Researcher: A lone phenylalanine sits on a strand in this site, among hydrophobic side chains, loops and glutamates. The target is an ABM domain-containing protein from Dothideomycetidae: MPTTEIALIPLIPGTPIGDPSHSSAAALKDIMTTLHEQPGLQQVHFGTQVENPDMLQMMIDWDSRQRHENFMASPAYKPFLDTFGTIMSGSPQLSHVDLQPSASEAAKAISAPVTEVATFYFDGEPNADWLDNAAKAREWLVKEAGESLGAAFGITHEVVEYKGVKGKAAVLVAGWSSKEAHVEFRGTETFKENIPLLRGDSKAIEMHHVVLMHAVR

The starting design is a 64-residue helical minibinder: VKSEEQKLKILKEYFENTVERVNFYYNFYIKDDDDDDGDASRERKEEALKLIVKLLKRFIKKVQ

A model of the two together, with the target as the first chain:
Amino acid sequence: MPTTEIALIPLIPGTPIGDPSHSSAAALKDIMTTLHEQPGLQQVHFGTQVENPDMLQMMIDWDSRQRHENFMASPAYKPFLDTFGTIMSGSPQLSHVDLQPSASEAAKAISAPVTEVATFYFDGEPNADWLDNAAKAREWLVKEAGESLGAAFGITHEVVEYKGVKGKAAVLVAGWSSKEAHVEFRGTETFKENIPLLRGDSKAIEMHHVVLMHAVR
Amino acid sequence: VKSEEQKLKILKEYFENTVERVNFYYNFYIKDDDDDDGDASRERKEEALKLIVKLLKRFIKKVQ
Repeated sequence: MPTTEIALIPLIPGTPIGDPSHSSAAALKDIMTTLHEQPGLQQVHFGTQVENPDMLQMMIDWDSRQRHENFMASPAYKPFLDTFGTIMSGSPQLSHVDLQPSASEAAKAISAPVTEVATFYFDGEPNADWLDNAAKAREWLVKEAGESLGAAFGITHEVVEYKGVKGKAAVLVAGWSSKEAHVEFRGTETFKENIPLLRGDSKAIEMHHVVLMHAVR
Repeated sequence: VKSEEQKLKILKEYFENTVERVNFYYNFYIKDDDDDDGDASRERKEEALKLIVKLLKRFIKKVQ
């Protein structure tokens, strides 16, 4: 099972990474080429957040966390960071998750028309039953949400901090036919009844949508 | 129960996201034929075309 790196990269405002004639697209191509040359790199997906178009999100599947750490220790890493530096406006946020139940379910969510990314922040650690409850919530979501297109979840390897909450986070990645379909589902009684499975003992929640492009090797 | 207006908004967004991906794959991997004619470039174009076909088939299935 791969380890997924989630990278949140604040872009210089208005950076048109989708414009192939612009230098930021060339920078992104160089970044993707470097990643695809790394031993243990499986897949790269990227996109800007729907709610925050200047935030680039990358989802990078490694054979293992160690493969990513080997890249960071390699001579390729500094030029890679320098290239990112040409399009960033601030420090990236990195985390790693092992998405359950499978790479196939994660791929369905990541390749959907739009991908929901919901992060639940805990003091210290998620509640002990979070993973079991998330498995139930995933089955509920996939079965009961007619516009849902796959879901996967995991706990971050890292301690992270968000709005004063410090601890490991839990991440849900879910595919949707549209953002509107997801928003409407969040207003249903079945959503209200089941969201406590995902919320658990979390103290803060962040959620956004992204249209993810597959970076072709 | 979704109104007809709500169903149309969902389908429109689905279509717009499909078009966004198709435009990305076309512009980044297919459009620049003079960029590189090697085996790796040909393989990336073929993979991008497969992704486009998959996206279009998925959208067609959604509207059926």

Modeller: That residue is the target's F46. Every structure and outcome here is a computer prediction, with nothing measured. Each mutant is built on and compared with the current lead, initially the starting design.

Researcher: What happens with E13->Y in the binder's first helix and R44->F in its second?

Modeller: Predicted affinity is much lower. Y13 lacks the glutamate's hydrogen bonds to the backbone of target K179 and E180, while F44 stays against target V216 and R217. Lost polar bonding may contribute, but the mutations cannot be separated.

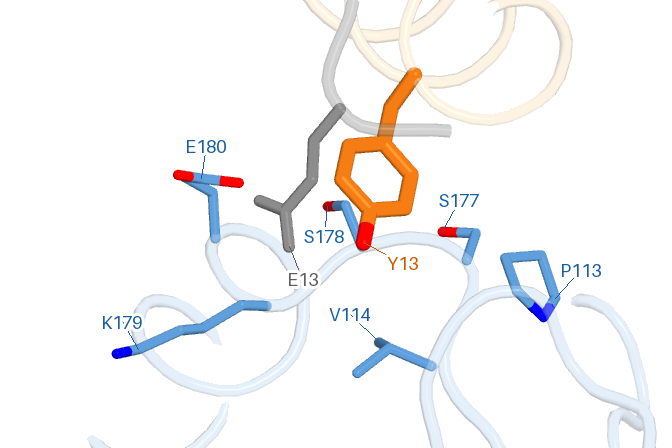
E13->Y near target S178, K179 and E180, with the old side chain gray, the new one orange and target residues blue. Throughout, dashed lines are the polar contacts of just the one model drawn; the text goes by what most predictions agree on, which may be fewer bonds.

Researcher: And F24->L, in the first helix?

Modeller: It ranks far lower. The phenylalanine lies against target F46 and M213, whereas leucine reaches only M213. This hydrophobic patch seems to need the ring's reach.

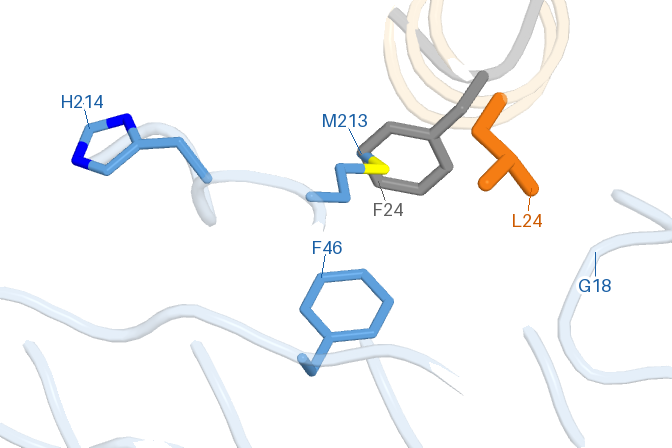
F24->L near target F46 and M213.

Researcher: What about F24->W?

Modeller: Predicted affinity is lower. Tryptophan keeps target F46 and M213 and adds I17, G18 and L28, so the contacts do not explain the drop. The larger ring may fit less comfortably.

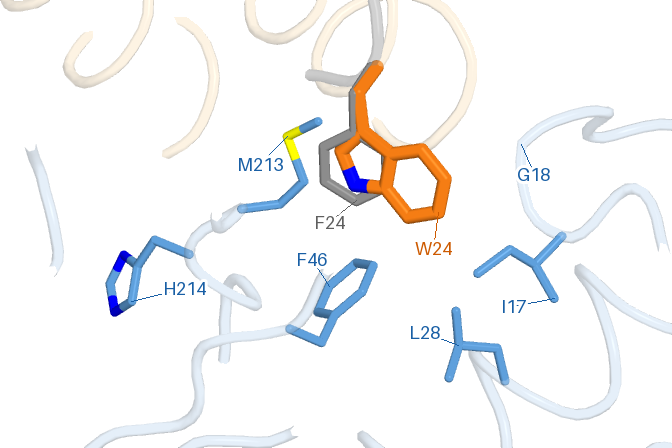
F24->W among target I17, G18, L28, F46 and M213.

Researcher: How does R58->I, in the second helix, fare?

Modeller: That mutant ranks lower. Arginine hydrogen-bonds to the backbone of target S111 and rests against P113. Isoleucine, shorter and nonpolar, makes no lasting contact, suggesting that this loop calls for a long hydrogen-bond donor.

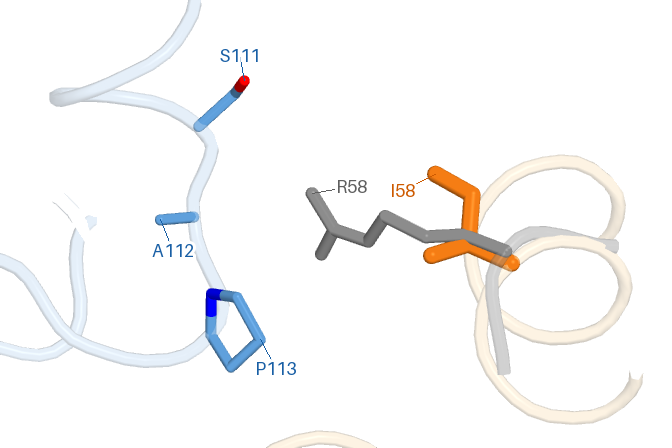
R58->I beside target S111 and P113.

Researcher: Take K9->E with Y14->V, both in the first helix.

Modeller: The pair has lower predicted affinity. Position 9 loses target E180, which a glutamate might repel. Valine gives up the tyrosine's contact with target P113 and only grazes S177 and S178. Either loss could be responsible.

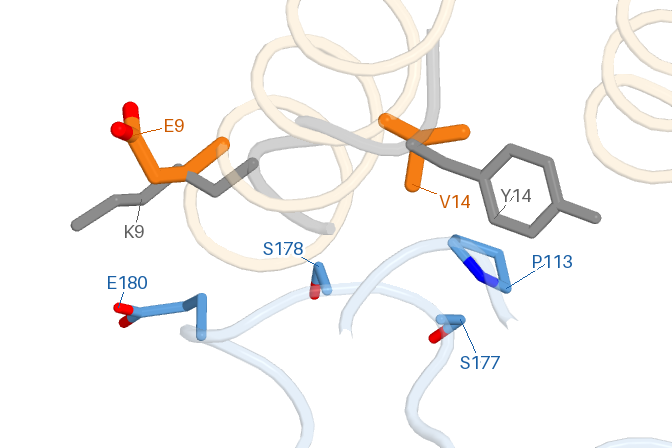
K9->E and Y14->V near target P113, S177 and E180.

Researcher: What does E47->N do in the second helix?

Modeller: The ranking is about the same. Glutamate leans on target V216, while asparagine just brushes V216 and R217, so this contact appears to count for little.

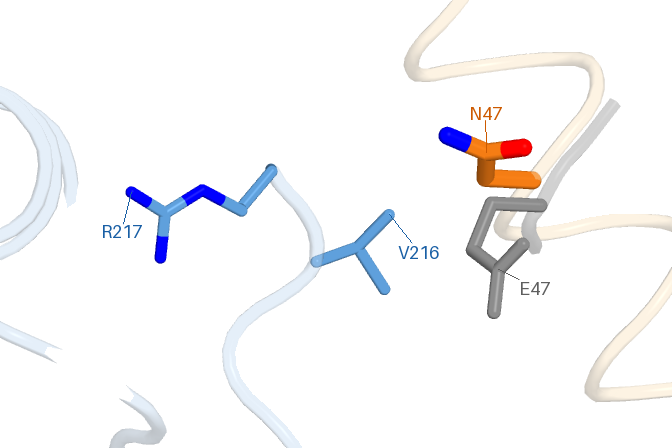
E47->N beside target V216 and R217.

Researcher: And I10->Y, in the first helix?

Modeller: Predicted affinity is higher, and this becomes the current lead. Isoleucine touches target E180 and A181. Tyrosine keeps both, reaches E147 and hydrogen-bonds to E184. A long ring tipped with a hydroxyl plausibly suits this acidic surface.

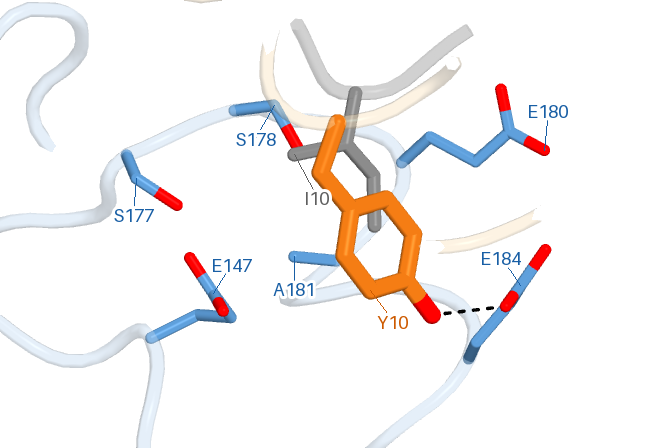
I10->Y among target E147, E180, A181 and E184.

Researcher: What follows from Y29->V in the first helix with R44->Y?

Modeller: This mutant ranks far lower. In the current lead, binder Y29 hydrogen-bonds to the backbone of target V216, and R44 lies along V216 and R217. Valine cannot make that bond, but the mutant has no reliable placement on the target, so the cause is uncertain.

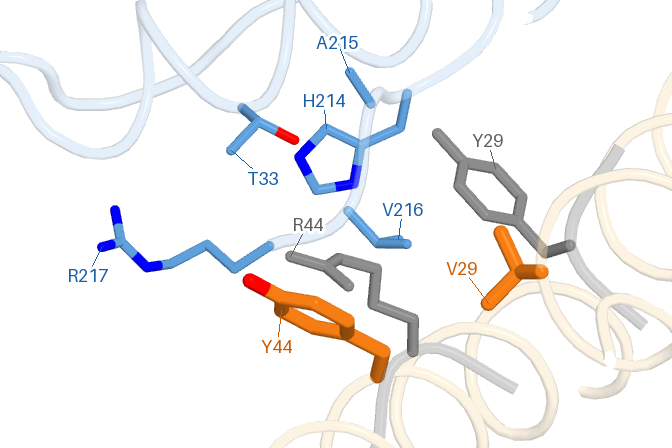
Y29->V and R44->Y near target V216 and R217.

Researcher: How about reversing a charge near the binder's end, with K62->D?

Modeller: Predicted affinity is essentially unchanged. A salt bridge to target E147 gives way to a hydrogen bond with S148, so the bridge seems replaceable. The current lead keeps lysine.

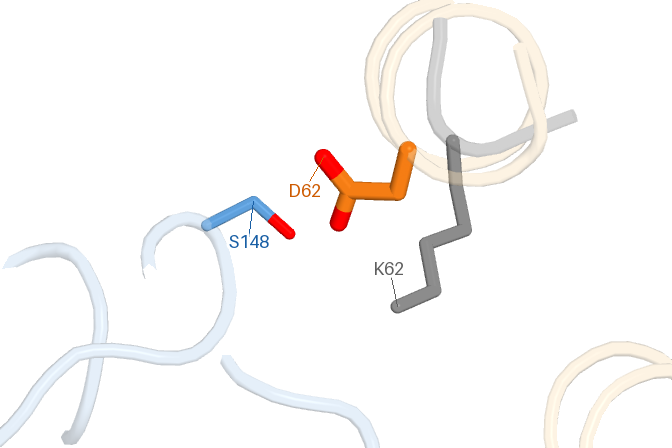
K62->D near target S148, with the earlier binder overlaid on the mutant's pose.

Researcher: Consider N17->S and Y29->H in the first helix.

Modeller: Together they rank much lower. Serine preserves the asparagine's contact and backbone hydrogen bond with target P113. Histidine still touches target V216 but loses the bond to its backbone. That points toward position 29 without isolating it.

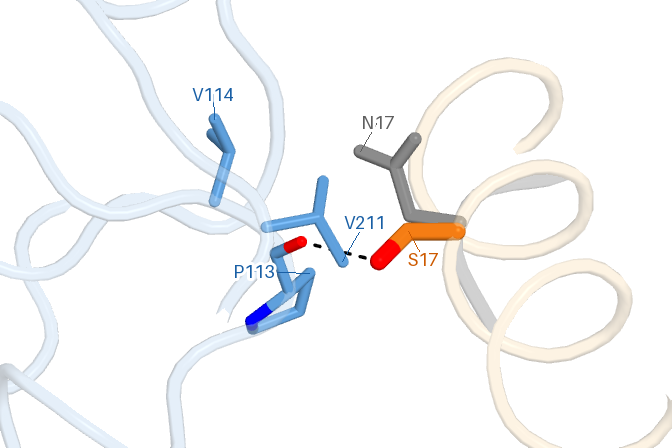
N17->S beside target P113, V114 and V211.

Researcher: What about A48->E and R58->Y in the second helix?

Modeller: Predicted affinity is far lower. In the current lead, A48 skims target V216 and R58 hydrogen-bonds to S111. Crowding by glutamate or the loss of arginine could matter, but the mutant's position is too uncertain to read new contacts.

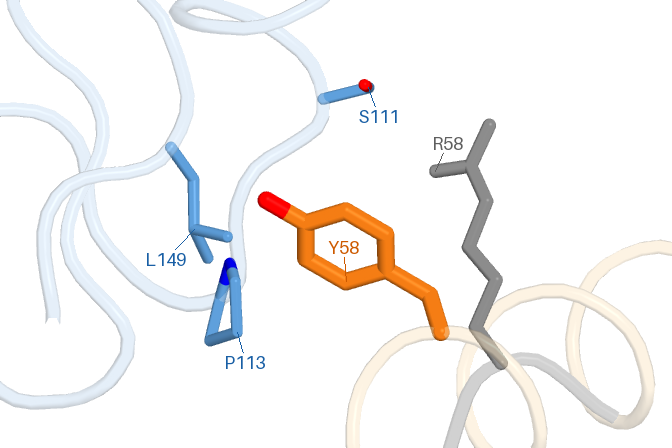
R58->Y near target S111 and P113, overlaid on the current lead's pose.

Researcher: And R21->Y with F28->A, in the first helix?

Modeller: They rank far lower, with no dependable binding arrangement. The mutations remove the arginine that bonds to the backbone of target S111 and A112, and the ring covering target A25, L28 and K29. Their separate costs are unknown.

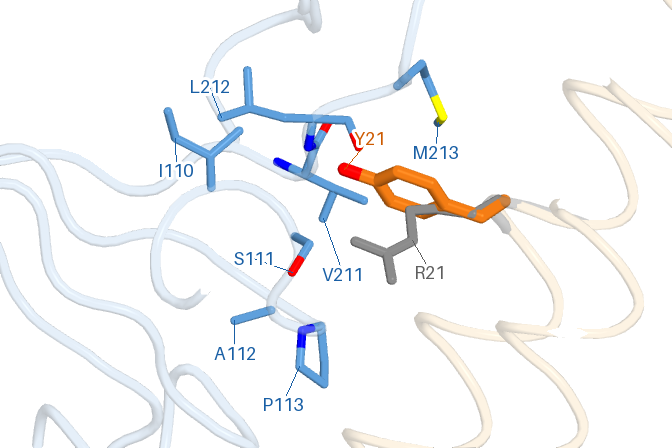
R21->Y near target S111, A112 and M213, overlaid on the current lead's pose.

Researcher: What does Y10->V give?

Modeller: Lower predicted affinity. Valine retains target E180 and A181 but loses E147 and the hydrogen bond to E184. It resembles the original isoleucine, supporting the idea that reach and a hydroxyl help here.

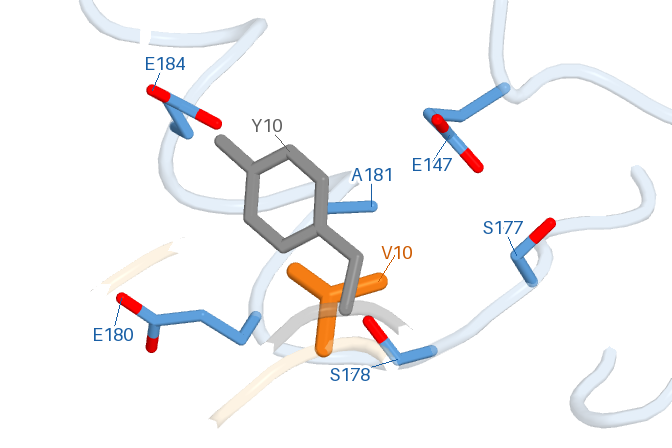
Y10->V among target E147, E180, A181 and E184.

Researcher: How does Y29->W compare?

Modeller: It ranks much lower. Tryptophan keeps target V216 and adds M32 and A215, yet loses the hydrogen bond to V216's backbone. As with histidine, another ring apparently cannot stand in for tyrosine's well-placed hydroxyl.

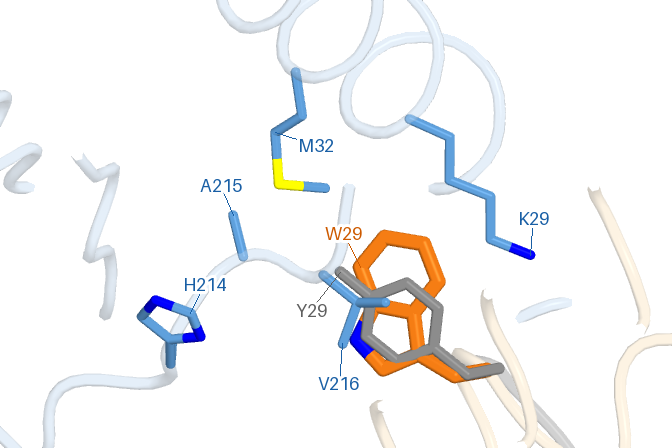
Y29->W beside target M32, A215 and V216.

Researcher: What of E13->I combined with F24->L?

Modeller: Predicted affinity is lower. Isoleucine sheds a like-charge encounter with target E180, but also the hydrogen bonds to S178 and E180's backbone. Leucine loses target G18 and F46 and hardly reaches M213. F24->L already hurt alone, so the effect of E13->I is unclear.

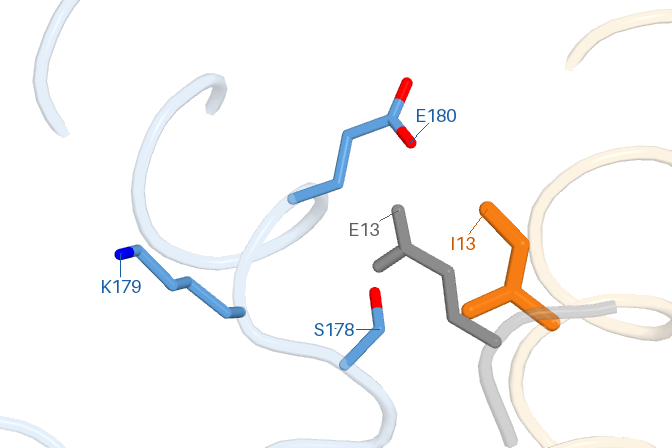
E13->I beside target S178, K179 and E180.

Researcher: And R21->K with A40->K in the second helix?

Modeller: This mutant ranks higher and becomes the current lead, carrying both mutations. K21 keeps the arginine's backbone bonds to target S111 and A112 and its contacts with V211 and M213, adding a backbone bond to L212 and contact with P113. K40 grazes target R217, where alanine had no lasting contact. Lysine's compact amino group may suit those backbone carbonyls, though neither mutation can take sole credit.

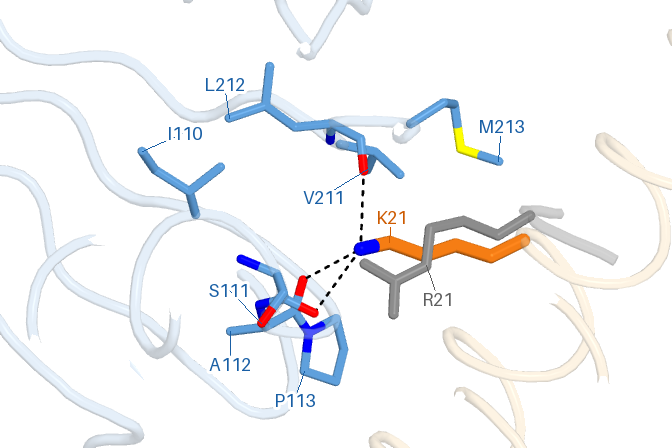
R21->K among target S111, A112, P113 and L212.

Researcher: What happens with E47->T and K62->H?

Modeller: Predicted affinity stays about level, so neither is carried forward. Threonine maintains the contact with target V216, and histidine trades the E147 salt bridge for a hydrogen bond to target S148. Both positions again look tolerant.

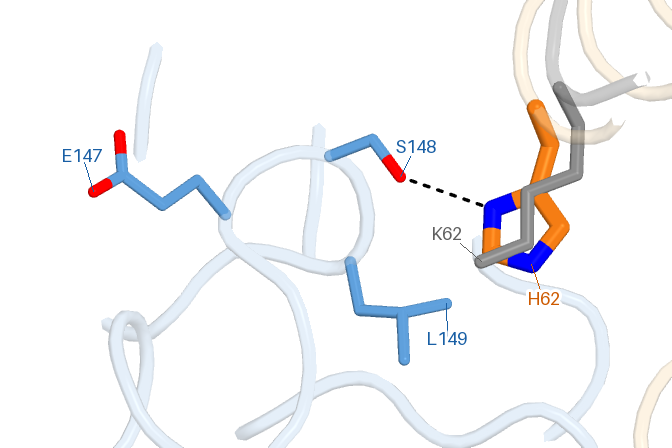
K62->H near target E147 and S148.

Researcher: And K21->Q?

Modeller: It ranks lower. Glutamine still lies against target V211 and M213 but loses P113 and the backbone bonds to S111, A112 and L212. A long, positively charged donor, whether lysine or arginine, seems better matched to these carbonyls.

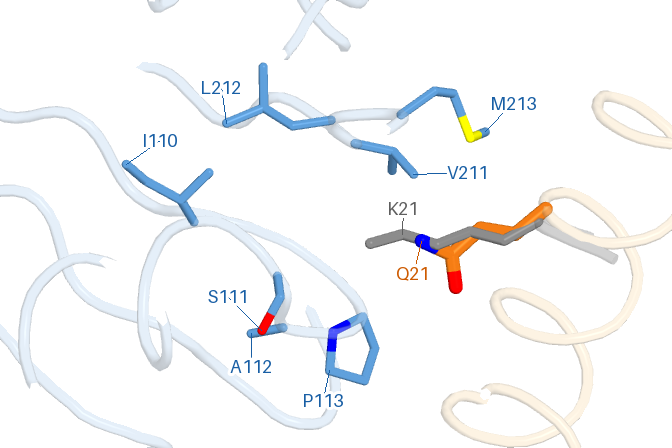
K21->Q among target S111, A112, V211, L212 and M213.

Researcher: Which design comes out best overall?

Modeller: The one carrying I10->Y, R21->K and A40->K, which ranks higher than the start and has a confidently predicted interface: VKSEEQKLKYLKEYFENTVEKVNFYYNFYIKDDDDDDGDKSRERKEEALKLIVKLLKRFIKKVQ

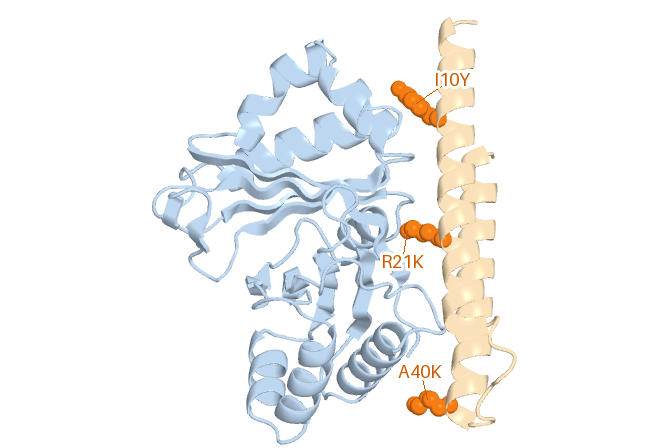
The final complex, with the target pale blue, the binder pale orange and side chains that differ from the start as orange spheres.

Researcher: So what does this target want from a binder?

Modeller: The predictions favor a first helix that combines fitted rings with hydrogen bonds to exposed target backbone. They favor phenylalanine at binder position 24 against target F46 and M213, tyrosine at 29 bonding to V216's backbone, and tyrosine at 10 reaching E184. Position 21 suits a positive donor, lysine in the best design, facing the backbone of target S111, A112 and L212. In the second helix, arginine at 58 is favored beside target S111.

Binder E13, Y14, F28 and R44 also sit in the interface, though the evidence for them comes only from paired mutations. Positions 47 and 62 tolerate the polar replacements tried. The predictions argue against small aliphatic residues at 10, 24 and 58, glutamine at 21, and tryptophan at 24 or 29, where touching more of the target still ranks lower.